Biochemist: Our target is a DUF2442 domain-containing protein from Flavobacteriales, and the binder is an antibody Fv with a heavy and a light chain. Residues are numbered straight along each chain as shown.
Target: MMTLIWVTKAEYVSDYKINFTFNTGEEVIVNLEQYLDDGIFLKLKKKDYFRNFKLNSWTVEWENGADFSPEFLYSLKPDKELIL
Starting design: VH: QVQLQQPGAELVKPGASVKMSCKASGYTFSFHAFTWVKQRPGQGLEWIGDIYQASGRTNYNEKFKSKATLTVDTSSSTAYMQLRSLTSEDSAVYYCARVDYLSFSSNYGMEYWGQGTSVTVSS VL: DIVLTQSPVSLAVSLGQRATISCRASESVSFGDYSYMYWYQQKPGQAPKLLIYRGSNLASGIPARFSGSGSRTDFTLTIHPVEADDVATYYCQQYINFLATFGGGTKLEIK

Backbone model:
């Protein structure tokens, strides 16, 4: 049975890239640029605002209430069955 | 207005395969999962699996791993489900639904549903 | 797999009264302040309709007479006051660890 997934560490890399560590121990650098074109995420297109995230007990969030679900972030890491 | 369009009905023979579509429209960005649900006549809802539109990753109910294959065409915002080796047990209505998994705070579950595709497997 | 057990299997409620539907999970479907529990209404010949998301949040366009409560393993859908339009089957659904399951359904009738 798969355990619940959450983010244990998040480190800004550059531009719109954050290095995420999950409770599984897996690490992945995610480029979030293409996900910032709508709604509450539009403010994150300003790089100074984007890098000013905080990690709560669950995932990253920004002051305006934007967040990314751990499931979404985890879905972006390569699948074992797919060649990256 | 978000819409998920599915074909209304499919009549197929035992042993054949069927591929059905779920075409999404009415929104600008599609960082969502398409979820597929089976319902036999007079029975409850049974989750088949989902596919993340952005990455193409899939999660399957183990019961359906050998029966169903989920794919997505991101450019047309269309999800597909192929069912193979059809038997009378596969006669059911198959729904697609959309889940917004981009943000936990806006994850409303299966908020938008297609009208369902009625698959009838007859000898 | 997380098994969701709904009770009762069916109930009949007079117009204007309270209907209470229970969903019990075999394992916790909550983490922190969040519950991965959802409620759906389905009328014959129609697709399911979302009523409650994340345990207690009312979905858009759903009347306030529907409410959800509970956490971890024990969840409740309450309809008060019950109206004729509420005749339907109600399903709970969880989605934790990338595996969704549905409860068996509860049929609501007006008596």
């Amino acid at each position: 049975m798969m355990t619940l997934i959450w983010v244990t560490k998040a480190e800004y890399v550059s531009d719109y890239k954050i290095n995420f560590t999950f409770n599984t121990g897996e690490e992945v650098i995610v480029n979030l640029e293409q996900y910032l074109d709508d709604g509450i995420f539009l403010k994150l297109k300003k790089k100074d605002y984007f890098r000013n995230f905080k990690l709560n007990s669950w995932t990253v969030e920004w002051e305006n209430g934007a967040d990314f679900s751990p499931e979404f972030l985890y879905s972006l890491k390569p699948d074992k069955e797919l060649i990256l | 207005q978000v819409q998920l369009q599915q074909p209304g009905a499919e009549l197929v023979k035992p042993g054949a395969s069927v591929k059905m579509s779920c075409k999404a429209s009415g929104y600008t960005f599609s960082f969502h999962a398409f979820t597929w649900v089976k319902q036999r006549p007079g029975q409850g809802l049974e989750w088949i699996g989902d596919i993340y539109q952005a990455s193409g990753r899939t999660n399957y109910n183990e019961k359906f791993k050998s029966k169903a294959t989920l794919t997505v065409d991101t450019s047309s915002s269309t999800a597909y489900m192929q069912l193979r080796s059809l038997t009378s047990e596969d006669s059911a209505v198959y729904y697609c639904a959309r889940v917004d998994y981009l943000s936990f705070s806006s994850n409303y579950g299966m908020e938008y549903w297609g009208q369902g595709t009625s698959v009838t497997v007859s000898s | 797999d997380i098994v969701l057990t709904q009770s009762p299997v069916s109930l009949a409620v007079s117009l204007g009264q309270r209907a209470t539907i229970s969903c019990r999970a075999s394992e916790s479907v909550s983490f922190g302040d969040y519950s991965y529990m959802y409620w759906y209404q389905q009328k014959p010949g129609q697709a399911p309709k979302l009523l409650i998301y994340r345990g207690s949040n009312l979905a858009s366009g759903i009347p306030a007479r529907f409410s959800g409560s509970g956490s971890r393993t024990d969840f409740t859908l309450t309809i008060h006051p019950v109206e004729a339009d509420d005749v339907a089957t109600y399903y709970c659904q969880q989605y934790i660890n990338f595996l969704a399951t549905f409860g068996g359904g509860t049929k609501l009738e007006i008596k």
How does the starting design sit on the target?

Structural biologist: Nowhere we can rely on. The model finds no trustworthy placement, so I can't say what any loop touches at the outset. Everything we say here about structure or binding comes from computed predictions, not from laboratory measurement.

Biochemist: Take the first two heavy-chain binding loops. Does heavy Phe29 to Arg, together with heavy Tyr52 to Thr, improve complementarity at the interface with the target?

Structural biologist: No, predicted binding is about unchanged, and the starting design stays the best. One substitution swaps an aromatic ring for a positive charge, the other a large polar ring for a small hydroxyl side chain. Neither version is placed reliably, so the contacts can't explain the result.

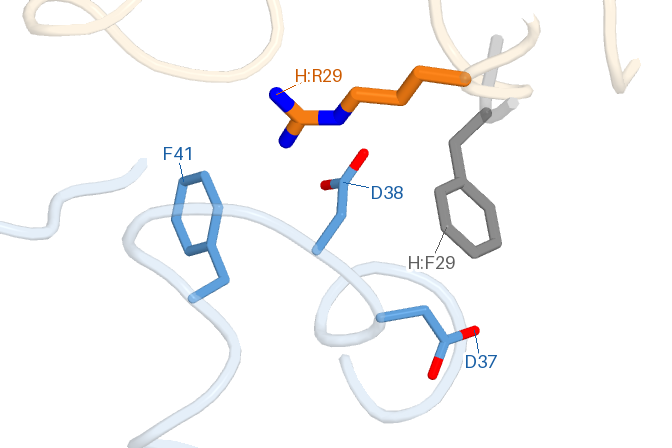
Close-up of heavy Phe29 to Arg, with the old side chain gray, the new one orange, and target residues Asp37, Asp38 and Phe41 in blue. These views use one predicted model apiece and draw its polar contacts as dashes; the description keeps to bonds found in a majority of the models.

Biochemist: Heavy Ser55 sits in the second heavy loop. Is Ser55 to Asn harmful or helpful?

Structural biologist: Neither, apparently; it is predicted to bind about as well, and the starting design is kept. Ser55 has no dependable placement, whereas the Asn55 side chain is modelled hydrogen bonding to the backbone of target Ser75. Perhaps one polar contact at this spot is too little to shift the prediction.

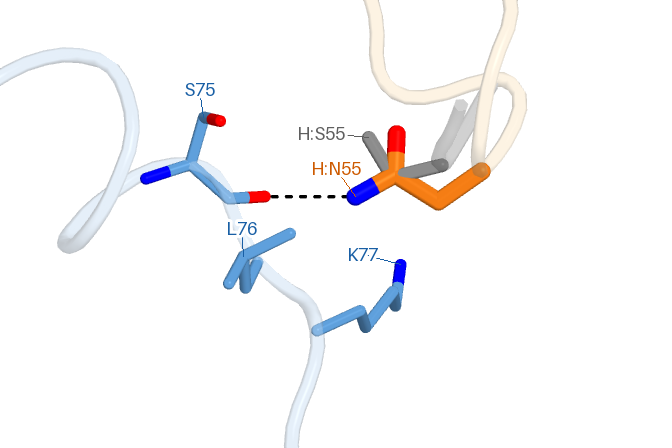
Close-up of heavy Ser55 to Asn, with target residues Ser75, Leu76 and Lys77.

Biochemist: Predict the outcome of heavy Phe31 to Glu plus light Phe31 to Ile on complex formation. Both are in first loops, one on each chain.

Structural biologist: Complex formation is predicted to be essentially unaffected, so the starting design remains the reference. The heavy chain trades an aromatic ring for a negative charge, while the light chain trades one for a smaller greasy side chain. Neither residue has a reliable position before or after, so no contact accounts for the outcome.

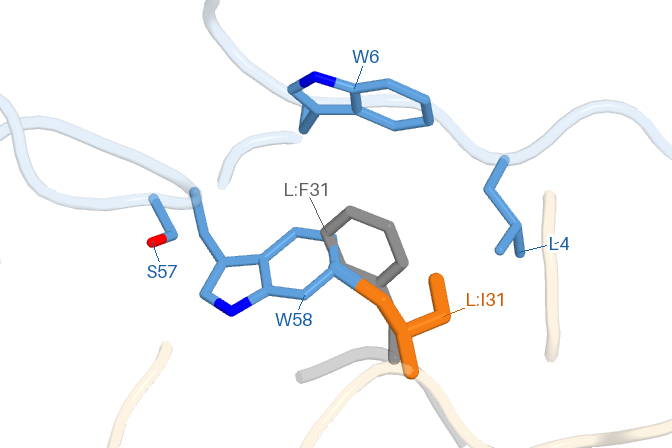
Close-up of light Phe31 to Ile, with target residues Leu4, Trp6, Ser57 and Trp58.

Biochemist: Now the long third heavy loop. I'm worried heavy Val99 to Arg might wreck binding. Should I be?

Structural biologist: No, it is predicted to enhance binding by a large margin, and this becomes the best design so far. Val99 has no reliable placement, but Arg99 is modelled in a salt bridge with target Glu71. A likely reason is charge: Arg can pair with the acidic Glu71, and Val cannot.

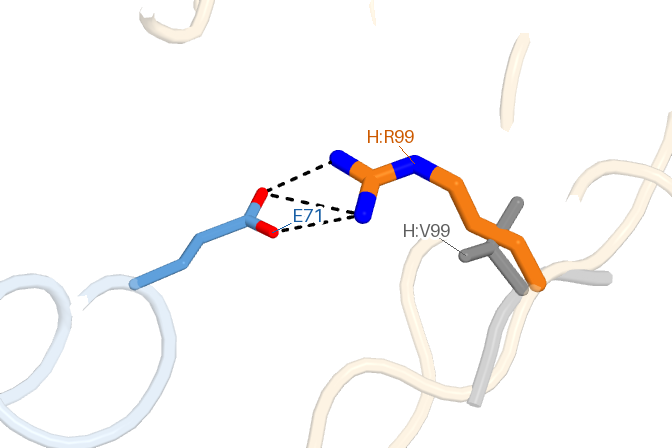
Close-up of heavy Val99 to Arg, with target residue Glu71.

Biochemist: Keeping Arg99, would the light Ile96 to Thr variant, in the third light loop, be preferred over the best design so far?

Structural biologist: No; the two are predicted to bind about equally, and the Arg99 design stands. Ile96 rests against target Leu4, and Thr96 loses any stable contact with the target. Elsewhere, heavy Ser105 gains a hydrogen bond to target Asp67. That may compensate for the lost greasy contact, though the prediction doesn't prove it.

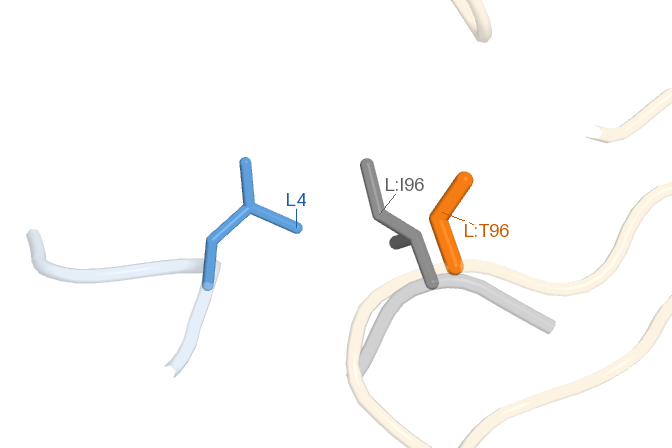
Close-up of light Ile96 to Thr, with target residue Leu4.

Biochemist: Does heavy Tyr52 to Phe improve complementarity at the interface? It removes only a hydroxyl.

Structural biologist: No, predicted binding worsens, so Tyr52 is retained. Tyr52 packs against target Glu71 and Ser75 and also hydrogen bonds to Glu71. Phe52 keeps the packing but loses the hydrogen bond. The missing polar contact with an acidic residue is the probable cause.

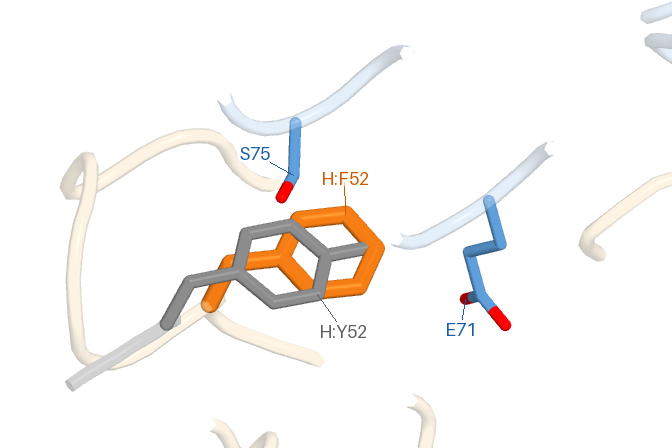
Close-up of heavy Tyr52 to Phe, with target residues Glu71 and Ser75.

Biochemist: Light Gly32 is in the first light loop. Is Gly32 to Arg harmful or helpful?

Structural biologist: Helpful, apparently: binding is predicted to be better, and this joins Arg99 in the best design so far. Gly32 makes no stable target contact. The Arg32 side chain lies against target Trp58 and hydrogen bonds to the backbone of Ser57. The gain plausibly comes from a long, polar side chain reaching a surface that Gly cannot. Heavy Ser103 and Ser105 also pick up hydrogen bonds to target Asp67, so the effect may not be purely local.

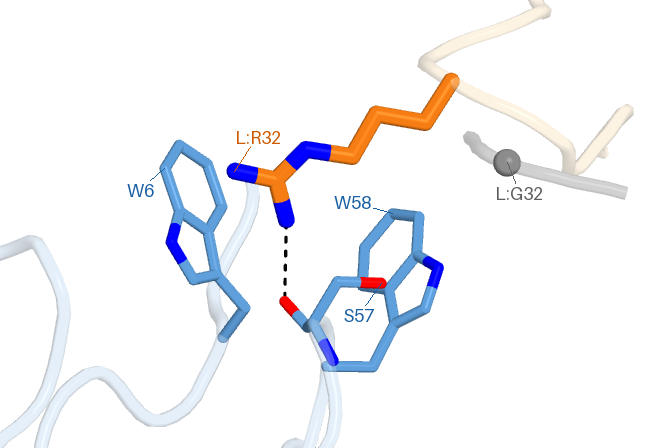
Close-up of light Gly32 to Arg, with target residues Trp6, Ser57 and Trp58.

Biochemist: Predict the outcome of heavy Leu102 to Asp, back in the third heavy loop, on complex formation.

Structural biologist: Complex formation is predicted to be strongly disfavoured, so Leu102 stays. Leu102 nestles among target Phe41, Phe68 and Phe72, and its backbone hydrogen bonds to the backbone of Ser69. With Asp102 the model no longer places the residue reliably. A negative charge is probably a poor match for that cluster of aromatic rings.

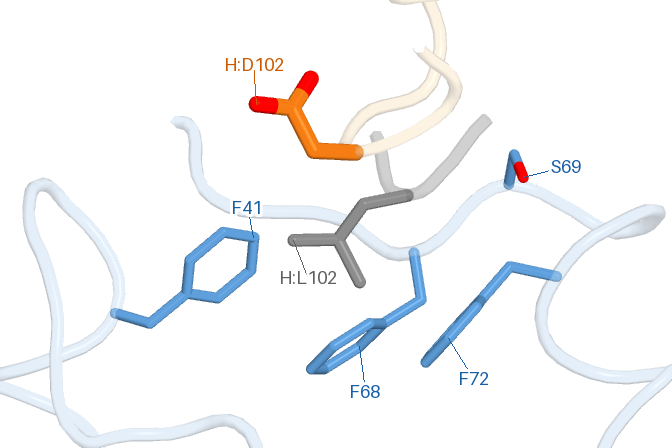
Close-up of heavy Leu102 to Asp, with target residues Phe41, Phe68, Ser69 and Phe72.

Biochemist: I'm worried heavy Arg99 to Glu, paired with light Phe98 to Met, might wreck binding. Should I be?

Structural biologist: Yes, binding is predicted to worsen greatly, and the best design so far is unchanged. Arg99 forms the salt bridge with target Glu71; Glu99 makes no stable contact. Light Phe98, in the third light loop, packs on Met2, Ile5 and Glu71, and Met98 keeps all but Ile5. Heavy Tyr52 also loses its contacts with Glu71. Placing a negative charge near an acidic residue is the likelier culprit, but the two substitutions aren't separated.

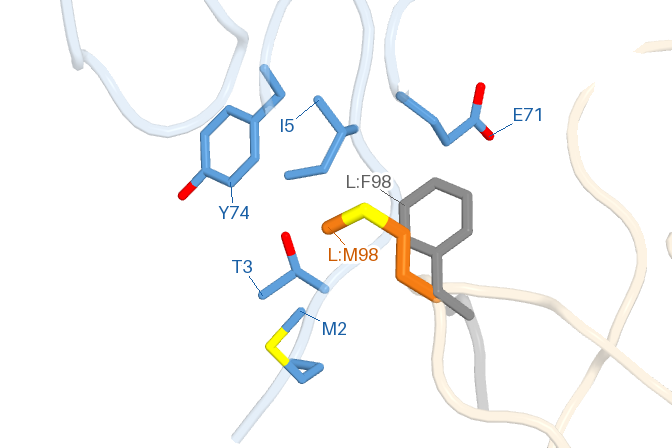
Close-up of light Phe98 to Met, with target residues Met2, Thr3, Ile5, Glu71 and Tyr74.

Biochemist: Would the light Asp33 to Asn variant, next door to Arg32, be preferred over the best design so far?

Structural biologist: No; neither is predicted to bind noticeably better, so Asp33 remains. Asp33 hydrogen bonds to target Trp58, while Asn33 has only a marginal contact with it. It seems this hydrogen bond contributes little to the predicted strength.

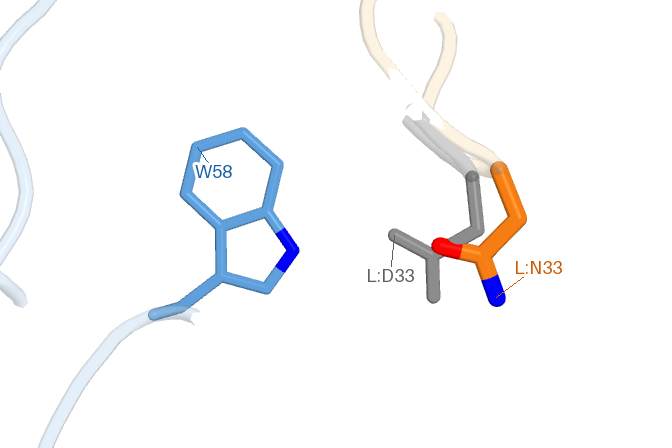
Close-up of light Asp33 to Asn, with target residue Trp58.

Biochemist: Does heavy Leu102 to Pro, combined with light Arg32 back to Gly, improve complementarity?

Structural biologist: No, predicted binding is far worse, and both Leu102 and Arg32 are kept. Leu102 gives up its place among the three target phenylalanines and its backbone pairing with Ser69. Arg32 gives up Ser57 and Trp58. Neither replacement is placed reliably. Pro lacks the backbone NH that other residues can offer for hydrogen bonding, which may matter here, but the pair can't be untangled.

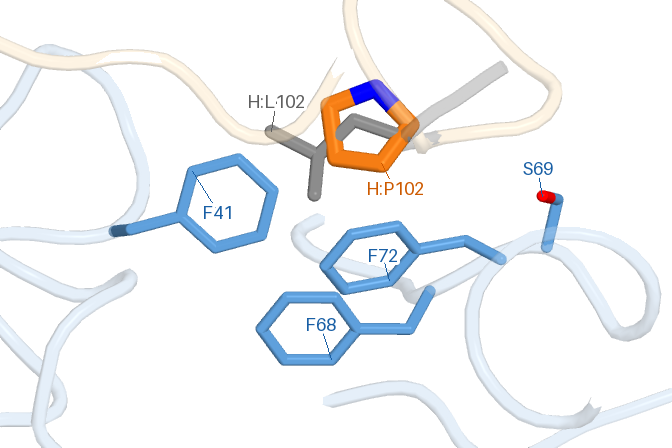
Close-up of heavy Leu102 to Pro, with target residues Phe41, Phe68, Ser69 and Phe72.

Biochemist: Is the neighbouring pair heavy Phe104 to Ile and heavy Ser105 to Arg harmful or helpful?

Structural biologist: Helpful, apparently, with a large predicted gain; the pair is carried into the best design so far. Ile104 still packs on target Trp58 and Ser69, swaps Pro70 for Asp67, and retains its backbone hydrogen bond to Asp67. Ser105 only hydrogen bonds to Asp67, whereas Arg105 forms salt bridges with Glu61 and Asp67 and reaches the backbone of Gly65. The new positive charge among acidic residues is a reasonable explanation, but Ile104 may share the credit.

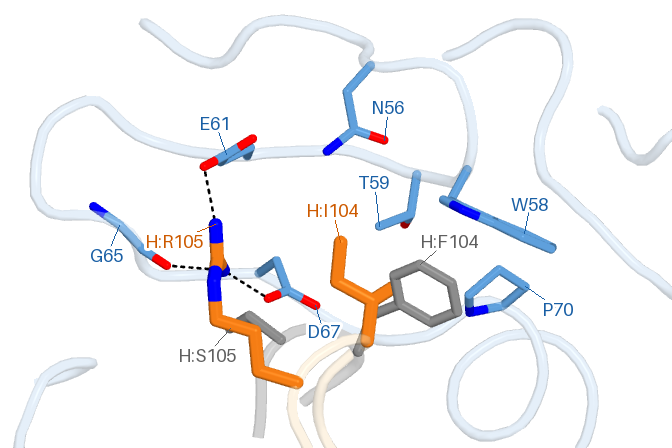
Close-up of heavy Phe104 to Ile and Ser105 to Arg, with target residues Asn56, Trp58, Thr59, Glu61, Gly65, Asp67 and Pro70.

Biochemist: Predict the outcome of heavy Phe31 to Arg with light Tyr36 to Phe on complex formation.

Structural biologist: It is predicted to leave complex formation about the same, so neither substitution is adopted. Heavy Phe31 packs on target Phe72; Arg31 instead forms a salt bridge with Asp38. Light Tyr36 only grazes Leu4 and Trp58, while Phe36 settles against Leu4. One set of contacts seems to replace another without net benefit.

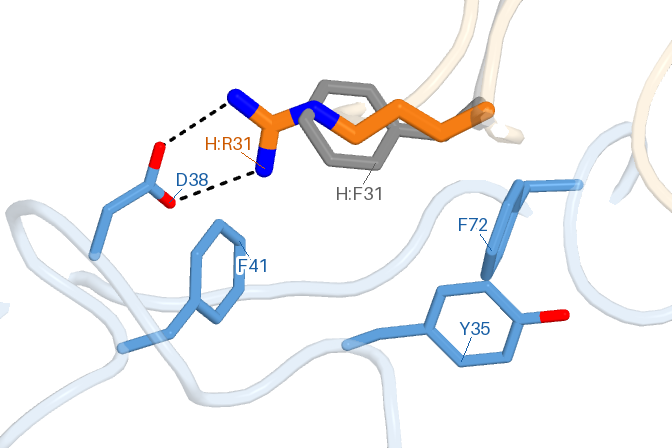
Close-up of heavy Phe31 to Arg, with target residues Tyr35, Asp38, Phe41 and Phe72.

Biochemist: I'm worried heavy Arg57 to Trp plus heavy Ser103 to Asp might wreck binding. Should I be?

Structural biologist: Yes, binding is predicted to worsen greatly, and the best design so far holds. Arg57, in the second heavy loop, has a salt bridge with target Asp79, though it also sits near the like-charged Lys77. Trp57 packs on Tyr74 and Ser75 instead. Ser103 hydrogen bonds to Asp67, while Asp103 brings a second negative charge beside it. That repulsion is a plausible cause, but this design alone can't apportion the blame.

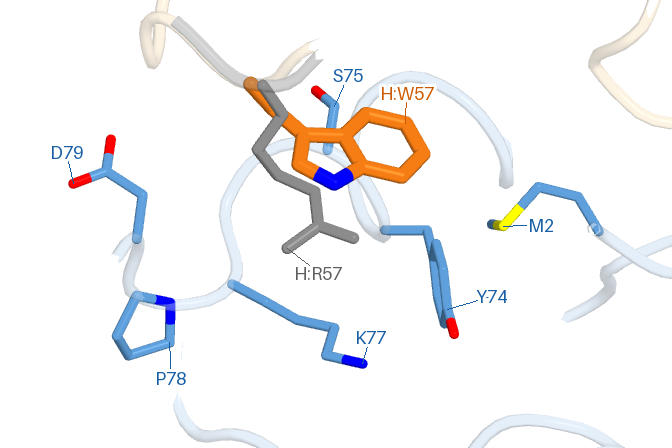
Close-up of heavy Arg57 to Trp, with target residues Met2, Tyr74, Ser75, Lys77, Pro78 and Asp79.

Biochemist: Would heavy Ile104 to Phe with light Arg32 to Gly be preferred over the best design so far?

Structural biologist: No, the reference is predicted to bind far better, so Ile104 and Arg32 stay. Phe104 still packs on target Trp58 and Ser69 and keeps its backbone hydrogen bond to Asp67. Gly32, however, loses the contacts with Ser57 and Trp58, and heavy Arg105 loses its salt bridge with Asp67. Lost polar and charged contacts may explain the drop, but the substitutions' shares are unknown.

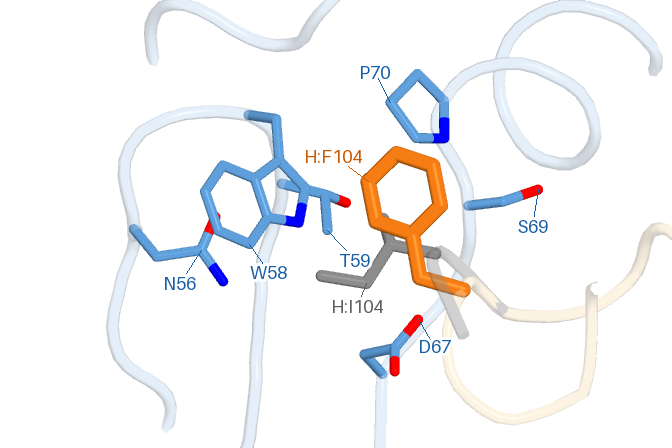
Close-up of heavy Ile104 to Phe, with target residues Asn56, Trp58, Thr59, Asp67, Ser69 and Pro70.

Biochemist: Does heavy Arg57 to Leu, on its own, improve complementarity?

Structural biologist: No, predicted binding is about unchanged, and Arg57 is kept. Leu57 packs on target Ser75 but gives up the salt bridge with Asp79 and the hydrogen bond to the backbone of Lys77. Leaving the neighbourhood of positively charged Lys77 may offset that loss.

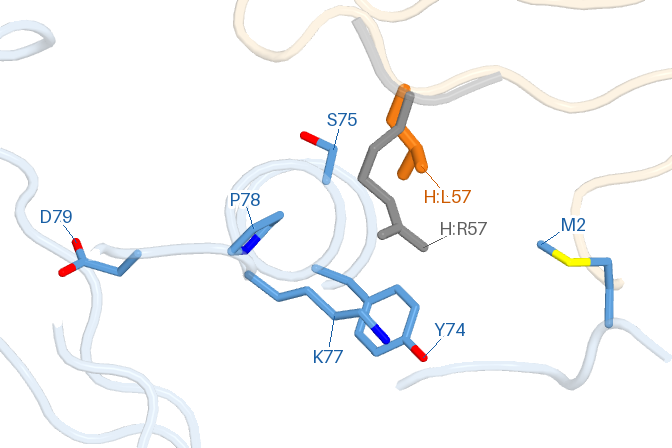
Close-up of heavy Arg57 to Leu, with target residues Met2, Tyr74, Ser75, Lys77, Pro78 and Asp79.

Biochemist: So which design is the overall best, and how does it differ from the start?

Structural biologist: It is the one carrying heavy Val99 to Arg, Phe104 to Ile and Ser105 to Arg, plus light Gly32 to Arg. It is predicted to bind far better than the starting design, and the model now places it with confidence.
Final design: VH: QVQLQQPGAELVKPGASVKMSCKASGYTFSFHAFTWVKQRPGQGLEWIGDIYQASGRTNYNEKFKSKATLTVDTSSSTAYMQLRSLTSEDSAVYYCARRDYLSIRSNYGMEYWGQGTSVTVSS VL: DIVLTQSPVSLAVSLGQRATISCRASESVSFRDYSYMYWYQQKPGQAPKLLIYRGSNLASGIPARFSGSGSRTDFTLTIHPVEADDVATYYCQQYINFLATFGGGTKLEIK

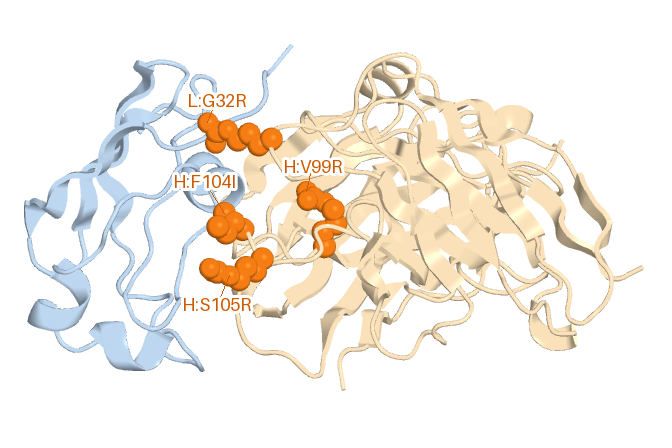
The whole final complex, with the target pale blue, the binder pale orange, and the side chains that differ from the start shown as orange spheres.

Biochemist: What does this target want from a binder?

Structural biologist: The predictions favor positive charge facing its acidic patches. Heavy position 99 wants Arg for Glu71; Val is predicted to be much weaker, and Glu fares badly in a paired design. Arg at heavy 105 suits Glu61 and Asp67, though it was only tested alongside Ile104. Heavy 102 wants a greasy side chain such as Leu among Phe41, Phe68 and Phe72; avoid Asp there, and be wary of Pro. Heavy 52 wants Tyr, whose hydroxyl matters once the complex is placed. Light 32 favors Arg over Gly, against Ser57 and Trp58.

Biochemist: And where is there freedom?

Structural biologist: Heavy 57 accepts Arg or Leu, light 96 Ile or Thr, and light 33 Asp or Asn, with little predicted change. Heavy 31 also looks tolerant, though its substitutions always came with another. The early results at heavy 29 and 55 and light 31 say less, because the starting design had no reliable placement. Above all, avoid adding negative charge near Glu71 or Asp67, remembering that the evidence at Asp67 comes from a paired design.